# A minibinder at the sheet edge of a DUF4262 protein

The binder covers an exposed β-strand of its target, together with the helices and loops on either side. The target is a DUF4262 domain-containing protein from Pseudonocardiales, possibly a single domain of it, and the binder is a 74-residue miniprotein. All structures and effects on binding described here are computed predictions, not experimental measurements.

Target sequence: MDDFDPFAQRSAIDEHDAWLRATIRRYGWALQAVLAGADSPPFVHTVGLTGFDHPELILFNTEQATAATVLNQLGELVRAGRRLRPGDRIETGPGPVRLLHLPRSDPWMFAANDFYREPGEPPVPALLVVPEDELAVIDGPEMGCRYCN

Starting binder sequence: MRRIEYKGATLVVLEFPRGVFVRLAEQDGELPSFVVEESADDELIERAGDLLLEMAELLGLPPDEFWAEYERRR

Predicted starting complex, target first:
Amino acid sequence: MDDFDPFAQRSAIDEHDAWLRATIRRYGWALQAVLAGADSPPFVHTVGLTGFDHPELILFNTEQATAATVLNQLGELVRAGRRLRPGDRIETGPGPVRLLHLPRSDPWMFAANDFYREPGEPPVPALLVVPEDELAVIDGPEMGCRYCN
Amino acid sequence: MRRIEYKGATLVVLEFPRGVFVRLAEQDGELPSFVVEESADDELIERAGDLLLEMAELLGLPPDEFWAEYERRR
């Protein structure tokens, strides 16, 4: 009868926040991988780059270990002082990627927005990371973001 | 919060109103936490656990060995 306890739920939320803070402090950012839903693709995104005064990064529809590798390498560039911008092309170990503007982070990056924002504030800024070979298959370079709609 | 023993590791399962986070109890910053949909049954949690264990193994490899092993498993 106590499997739904509001005090236990609040304690779990506090523990998760503590884990995020510790991970961000120790490593610089955390990664969140989201499994595919009924009407959404799988994706991985950062939580912590906002603390470097930099947009968070998100990578859709890519095998999770590959996505984690790409995002960690981009995060290292940000830690080293690089400011990634829409239009940038970055070589990563898995291959070249393009950075695109993500108009709205809040439908996707709920952990990052919960961590950095109060209700009513604009969502955290974000960039979409797209493997360069995926751009040629889905949209032309002028299309930009297939998940922005 | 639940702690589940799974294939020799401990999974931490955190239930939130917006979803369920799953991670290894002992993970560094390179390994992501997984989010499953708002309400997750044991099958989805075990799938997240399998992915976490696979990723921990693969991400421990040097980059060229990572891609060779990934192609072998694909």

In the starting model, the binder's fourth strand pairs with the target's exposed strand, with backbone hydrogen bonds from binder S33 and V35 to target L31, A33 and L35. On one side, the binder's sheet lies over the target helix bearing A12, E15, H16 and W19. On the other, its helices meet target Q64, A65 and P94. Each round tests a swap against the working design, the best sequence found up to that point.

## Loops and helices around the paired strand

Round 1 makes the swap M1L at the binder's N-terminus, and the variant scores below the starting design. The methionine rests against target E15, whereas the leucine variant cannot be placed on the target with confidence. There are thus no reliable new contacts to explain the result, and M1 stays.

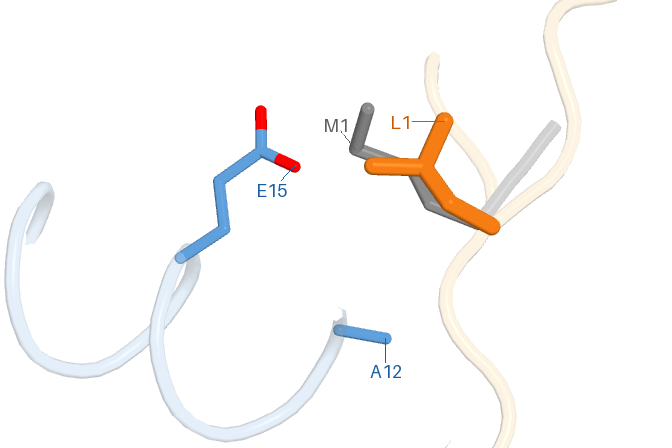
The M1L site near target A12 and E15, with the old side chain in gray, the new one in orange and target residues in blue. In every panel, a dashed line is a polar contact in that particular model; only those that persist from model to model count as bonds in the text.

Round 2 introduces E30I in the loop leading into the fourth strand, and the modelled interaction gets stronger. The glutamate touches target Y27 and has a backbone hydrogen bond to N72. Isoleucine keeps both and also nestles against target W29, L31 and N72, suggesting that this largely nonpolar patch suits a hydrophobic side chain better than a charged one. Elsewhere, binder G29 gains a backbone hydrogen bond to target Y27 and binder L51 reaches target Q64, while binder W67 leaves target P94. E30I enters the working design.

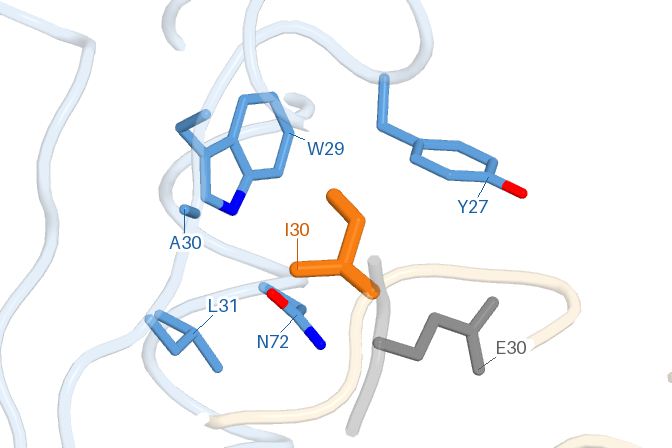
E30I among target Y27, W29, A30, L31 and N72.

In round 3, Y70V in the second helix leaves the predicted interaction about the same. Tyrosine lies against target loop residues G93 and P94, while the shorter valine only grazes T66. Binder W67 shifts from target Q73 to P94, which may compensate for the missing ring, and binder L51 loses target Q64. The working design keeps Y70.

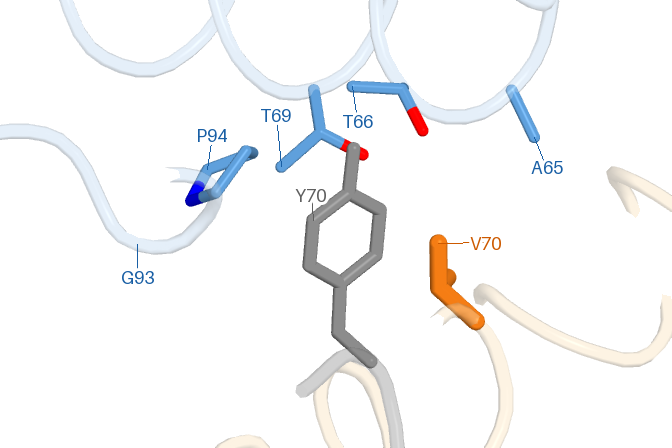
Y70V with target A65, T66, T69, G93 and P94.

Round 4 tests L31F in the binder loop before the fourth strand, giving a predicted loss. The leucine makes only glancing contact with target W19, and the phenylalanine variant has no dependable placement. A larger ring might disturb the loop, but the contacts do not establish a cause. The swap is dropped.

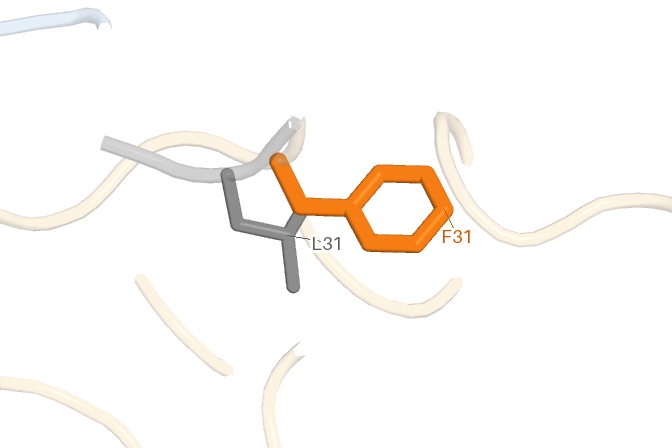
The binder's L31F site, with no target residue close enough to be drawn.

P32A, in round 5, scores about level with the working design. At the entrance to the fourth strand, proline sits against target L31 and A33. Alanine, which has the backbone NH that proline lacks, instead forms main-chain hydrogen bonds with those residues and touches target W19. The neighbouring loop contacts also change: binder D28 replaces G29 in bonding to target Y27, and binder I30 loses its packing against target W29 and N72. Gains and losses plausibly cancel, and P32 is retained.

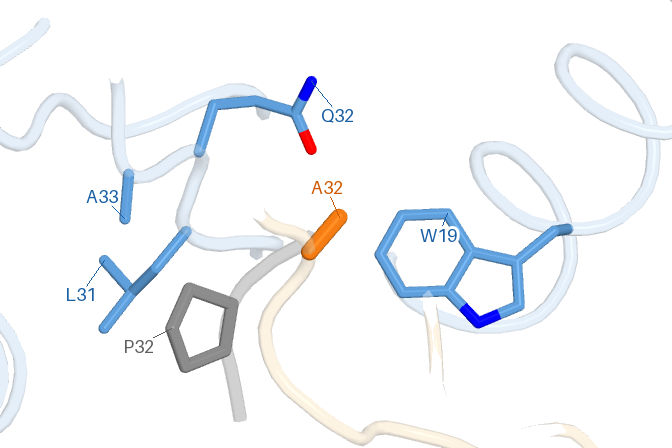
P32A beside target W19, L31, Q32 and A33.

Round 6 places L51F in the first helix and is predicted to destabilize the complex. Leucine contacts target Q64, but with phenylalanine the model settles on no trustworthy arrangement. Crowding is a possible cause that the contacts cannot confirm. The working design keeps L51.

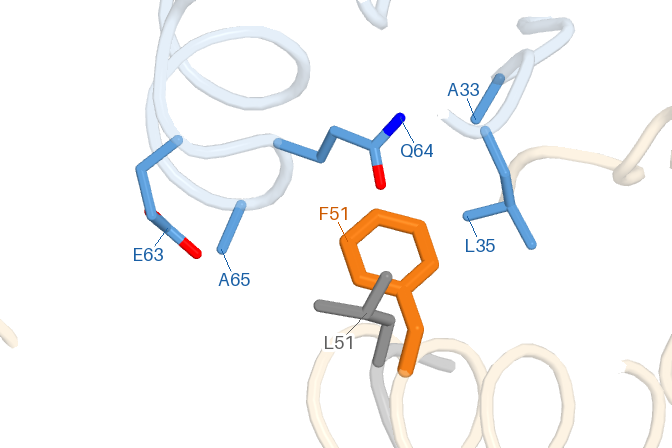
L51F near target A33, L35, E63, Q64 and A65.

## The paired strand and the helical flank

Round 7 makes F34I in the fourth strand and scores above the working design. Phenylalanine spans target A33, L35 and Q64, whereas isoleucine touches only L35, so the extent of contact does not explain the result. One inference is that a β-branched side chain, which favors extended backbones, better supports the strand pairing. In the second helix, binder W67 trades target Q73 for P94, which binder Y70 releases. F34I is carried forward alongside E30I.

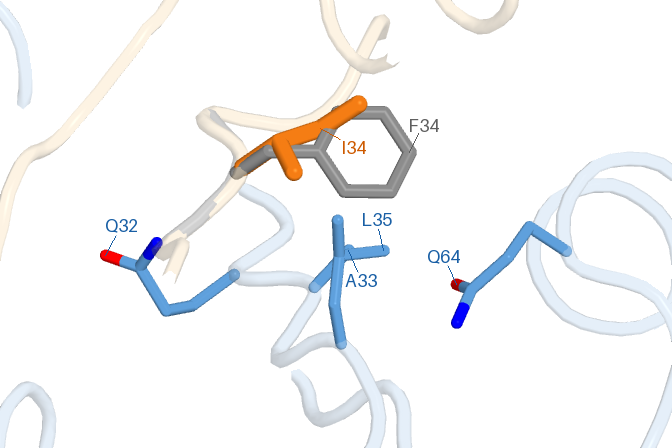
F34I with target Q32, A33, L35 and Q64.

Round 8 tries W67M in the second helix, with essentially no change in predicted binding. Tryptophan covers target G93 and P94, while methionine reaches only G93. Binder F66 and Y70 both take up contact with target P94, so neighbouring rings appear able to stand in for the indole. The swap is not adopted.

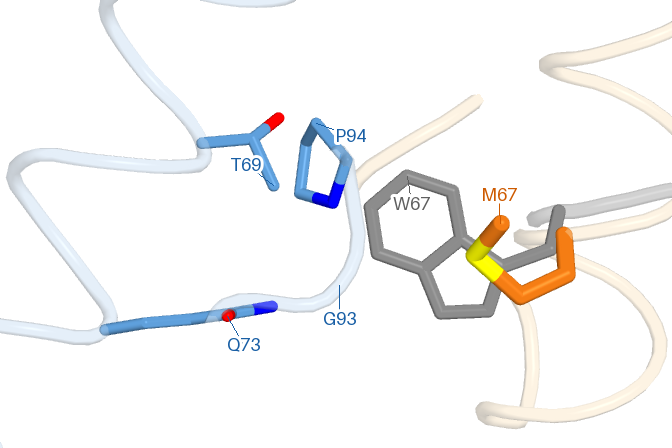
W67M near target T69, Q73, G93 and P94.

In round 9, L59F in the first helix brings a large predicted gain. Leucine touches target T69, whereas phenylalanine lies against A68 on the same target helix. Alanine's small side chain plausibly leaves a shallow nonpolar surface that a flat ring covers well. Changes farther away may also contribute. Binder F21 gains target F110, binder Y70 regains target P94, and binder L51 moves from target Q64 to L35. Binder E54 is no longer close to target E63, which should ease repulsion between the acids, although binder V35 loses target Q32. L59F joins the working design.

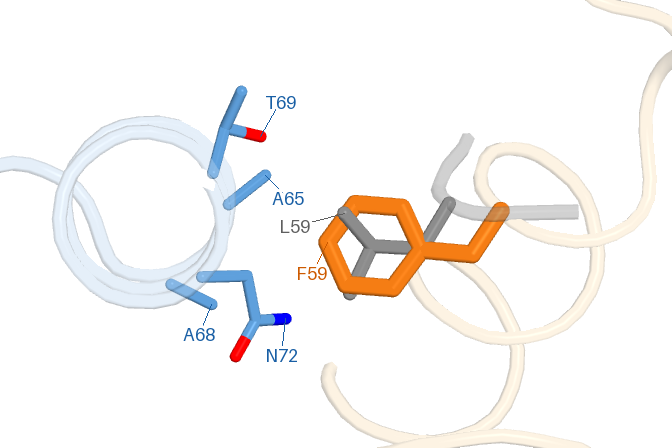
L59F beside target A65, A68, T69 and N72.

Round 10 applies I34F, restoring the original strand residue, and the modelled interaction gets weaker. The ring recovers target A33 and Q64 in addition to L35, and binder V35 regains target Q32. However, binder R18 loses its salt bridge to target D114, and binder F21 parts from target F110. The bulkier residue may change how the sheet is seated. Isoleucine, now favored both with and without L59F, stays.

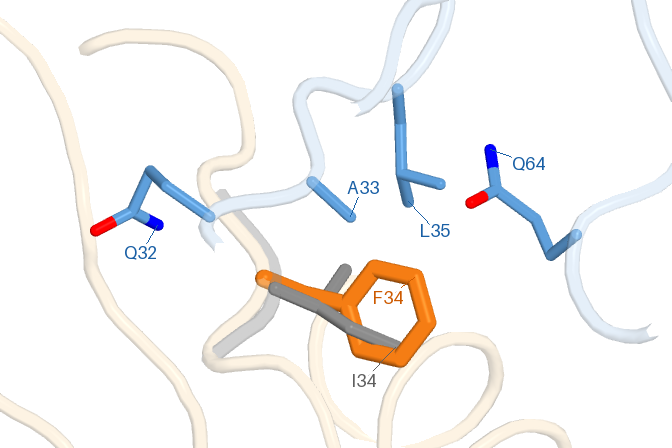
I34F with target Q32, A33, L35 and Q64.

## The sheet face and its adjoining loop

Round 11 puts R23L in the third strand, and the variant scores far below the working design. Arginine at this stage forms a salt bridge with target E15 and lies along W19. Leucine preserves the tryptophan contact but cannot pair with the acid. Binder L14 also loses target A12, and hydrogen bonds from binder Q27 to target W19 and from the binder S33 backbone to target Q32 disappear. The site seems to need arginine's combination of length and positive charge, so R23 is kept.

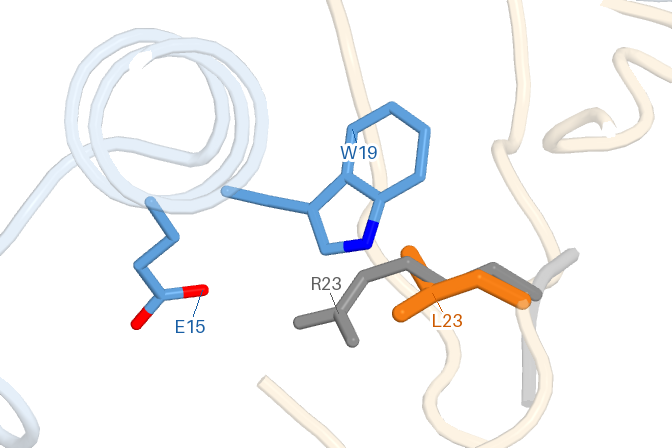
R23L beside target E15 and W19.

S33Y, tested in the fourth strand in round 12, is predicted to be roughly neutral. Like serine, tyrosine touches target W19, hydrogen-bonds to Q32 and maintains the main-chain pairing with L31 and A33. Its ring adds packing against target H16, L31 and Q32. Meanwhile, binder F21 loses target Q32 and F110, and binder L14 loses target E15, so the ring may gain its contacts at its neighbours' expense. S33 remains.

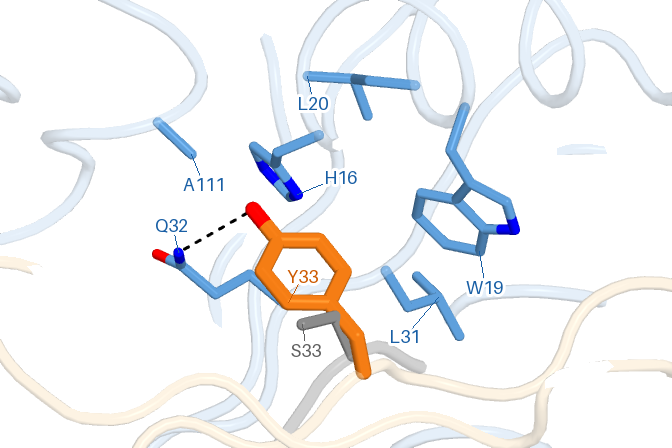
S33Y among target H16, W19, L20, L31, Q32 and A111.

Round 13 makes F21H in the third strand, and the modelled interaction hardly changes. Phenylalanine contacts target H16, Q32 and F110, while the smaller, more polar histidine merely brushes H16 and Q32. Binder S33 loses its hydrogen bonds to target Q32, though binder V35 gains contact with that residue. The contacts do not explain why these losses are tolerated. The working design retains F21.

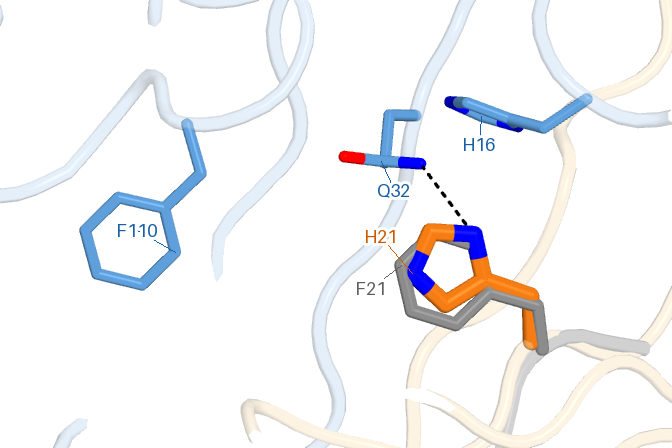
F21H with target H16, Q32 and F110.

Round 14 returns to the loop with I30H, which is predicted to destabilize the complex. Isoleucine by now contacts target Y27, W29, A30, L31 and N72. Histidine holds Y27 and N72, including the backbone hydrogen bond to N72, but gives up the rest. A flat, polar ring probably fills this hydrophobic patch less well. Binder F21 also loses target F110, and binder Q27 its hydrogen bond to target W19. The swap is discarded.

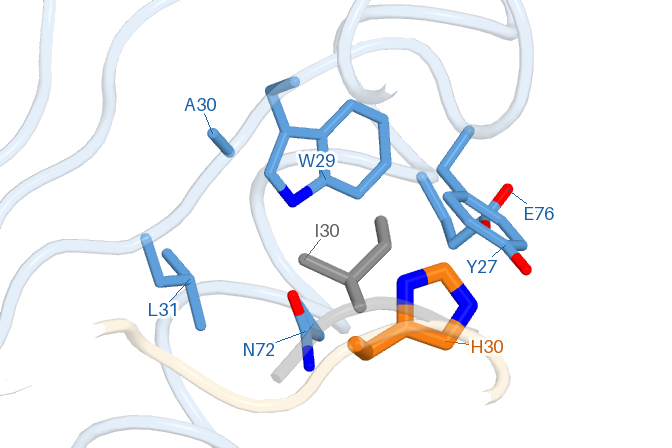
I30H among target Y27, W29, A30, L31, N72 and E76.

Round 15 tests F16M in the second strand, and the variant scores on a par with the working design. Phenylalanine rests on target A12 and I13. Methionine covers both and extends to H16, while binder Q27 loses its hydrogen bond to target W19. This stretch of target helix appears to accept either a nonpolar ring or a flexible nonpolar chain. F16 is kept.

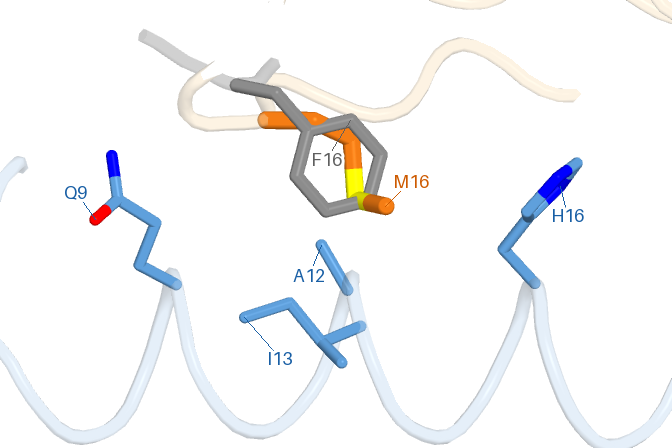
F16M beside target Q9, A12, I13 and H16.

In round 16, the loop swap I30M yields a predicted loss. Methionine keeps target Y27, W29 and N72, along with the backbone hydrogen bond, but misses A30 and L31. Binder S33 loses its hydrogen bonds to target Q32, and binder F21 leaves target F110. Hydrophobicity alone therefore seems insufficient. Among glutamate, histidine, methionine and isoleucine, only isoleucine reaches target L31, suggesting that its compact, branched shape matters. I30 stays.

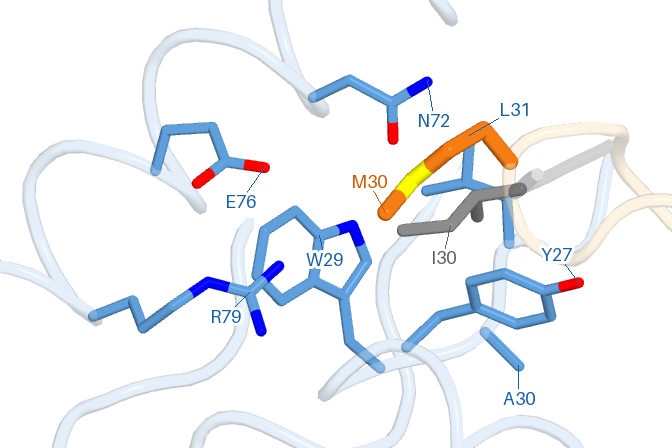
I30M among target Y27, W29, A30, L31, N72, E76 and R79.

## The interface as a whole

The best design overall carries E30I+F34I+L59F. It scores far above the starting binder, and its interface is predicted with confidence.

Final binder sequence: MRRIEYKGATLVVLEFPRGVFVRLAEQDGILPSIVVEESADDELIERAGDLLLEMAELFGLPPDEFWAEYERRR

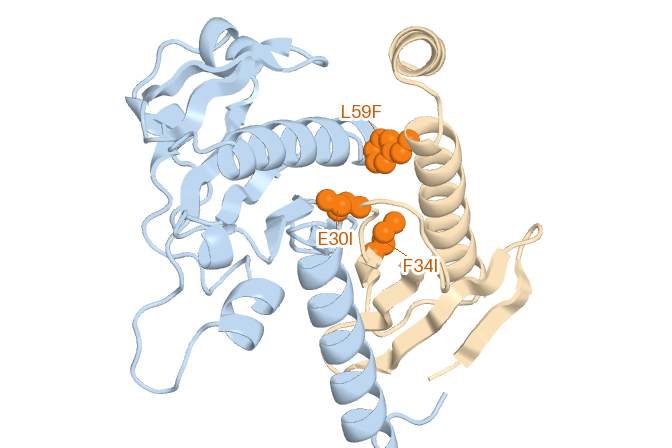
The whole final complex, with the target in pale blue, the binder in pale orange and the side chains of E30I+F34I+L59F as orange spheres.

The predictions favor a binder that pairs its backbone with the target strand from L31 to L35 and supports that pairing on both sides. Binder position 30 does best with a branched hydrophobic residue, isoleucine, against target Y27, W29 and L31. Position 34 prefers isoleucine to phenylalanine beside target L35, while position 59 gains from an aromatic ring over target A68. At position 23, the models favor arginine, which lies along target W19 and pairs with E15.

Binder positions 16, 21, 32, 33, 67 and 70 each tolerate the one alternative tested, without a predicted gain. The changes to avoid are an uncharged leucine at 23, polar or unbranched residues at 30, phenylalanine at 31, 34 or 51, and leucine in place of the N-terminal methionine.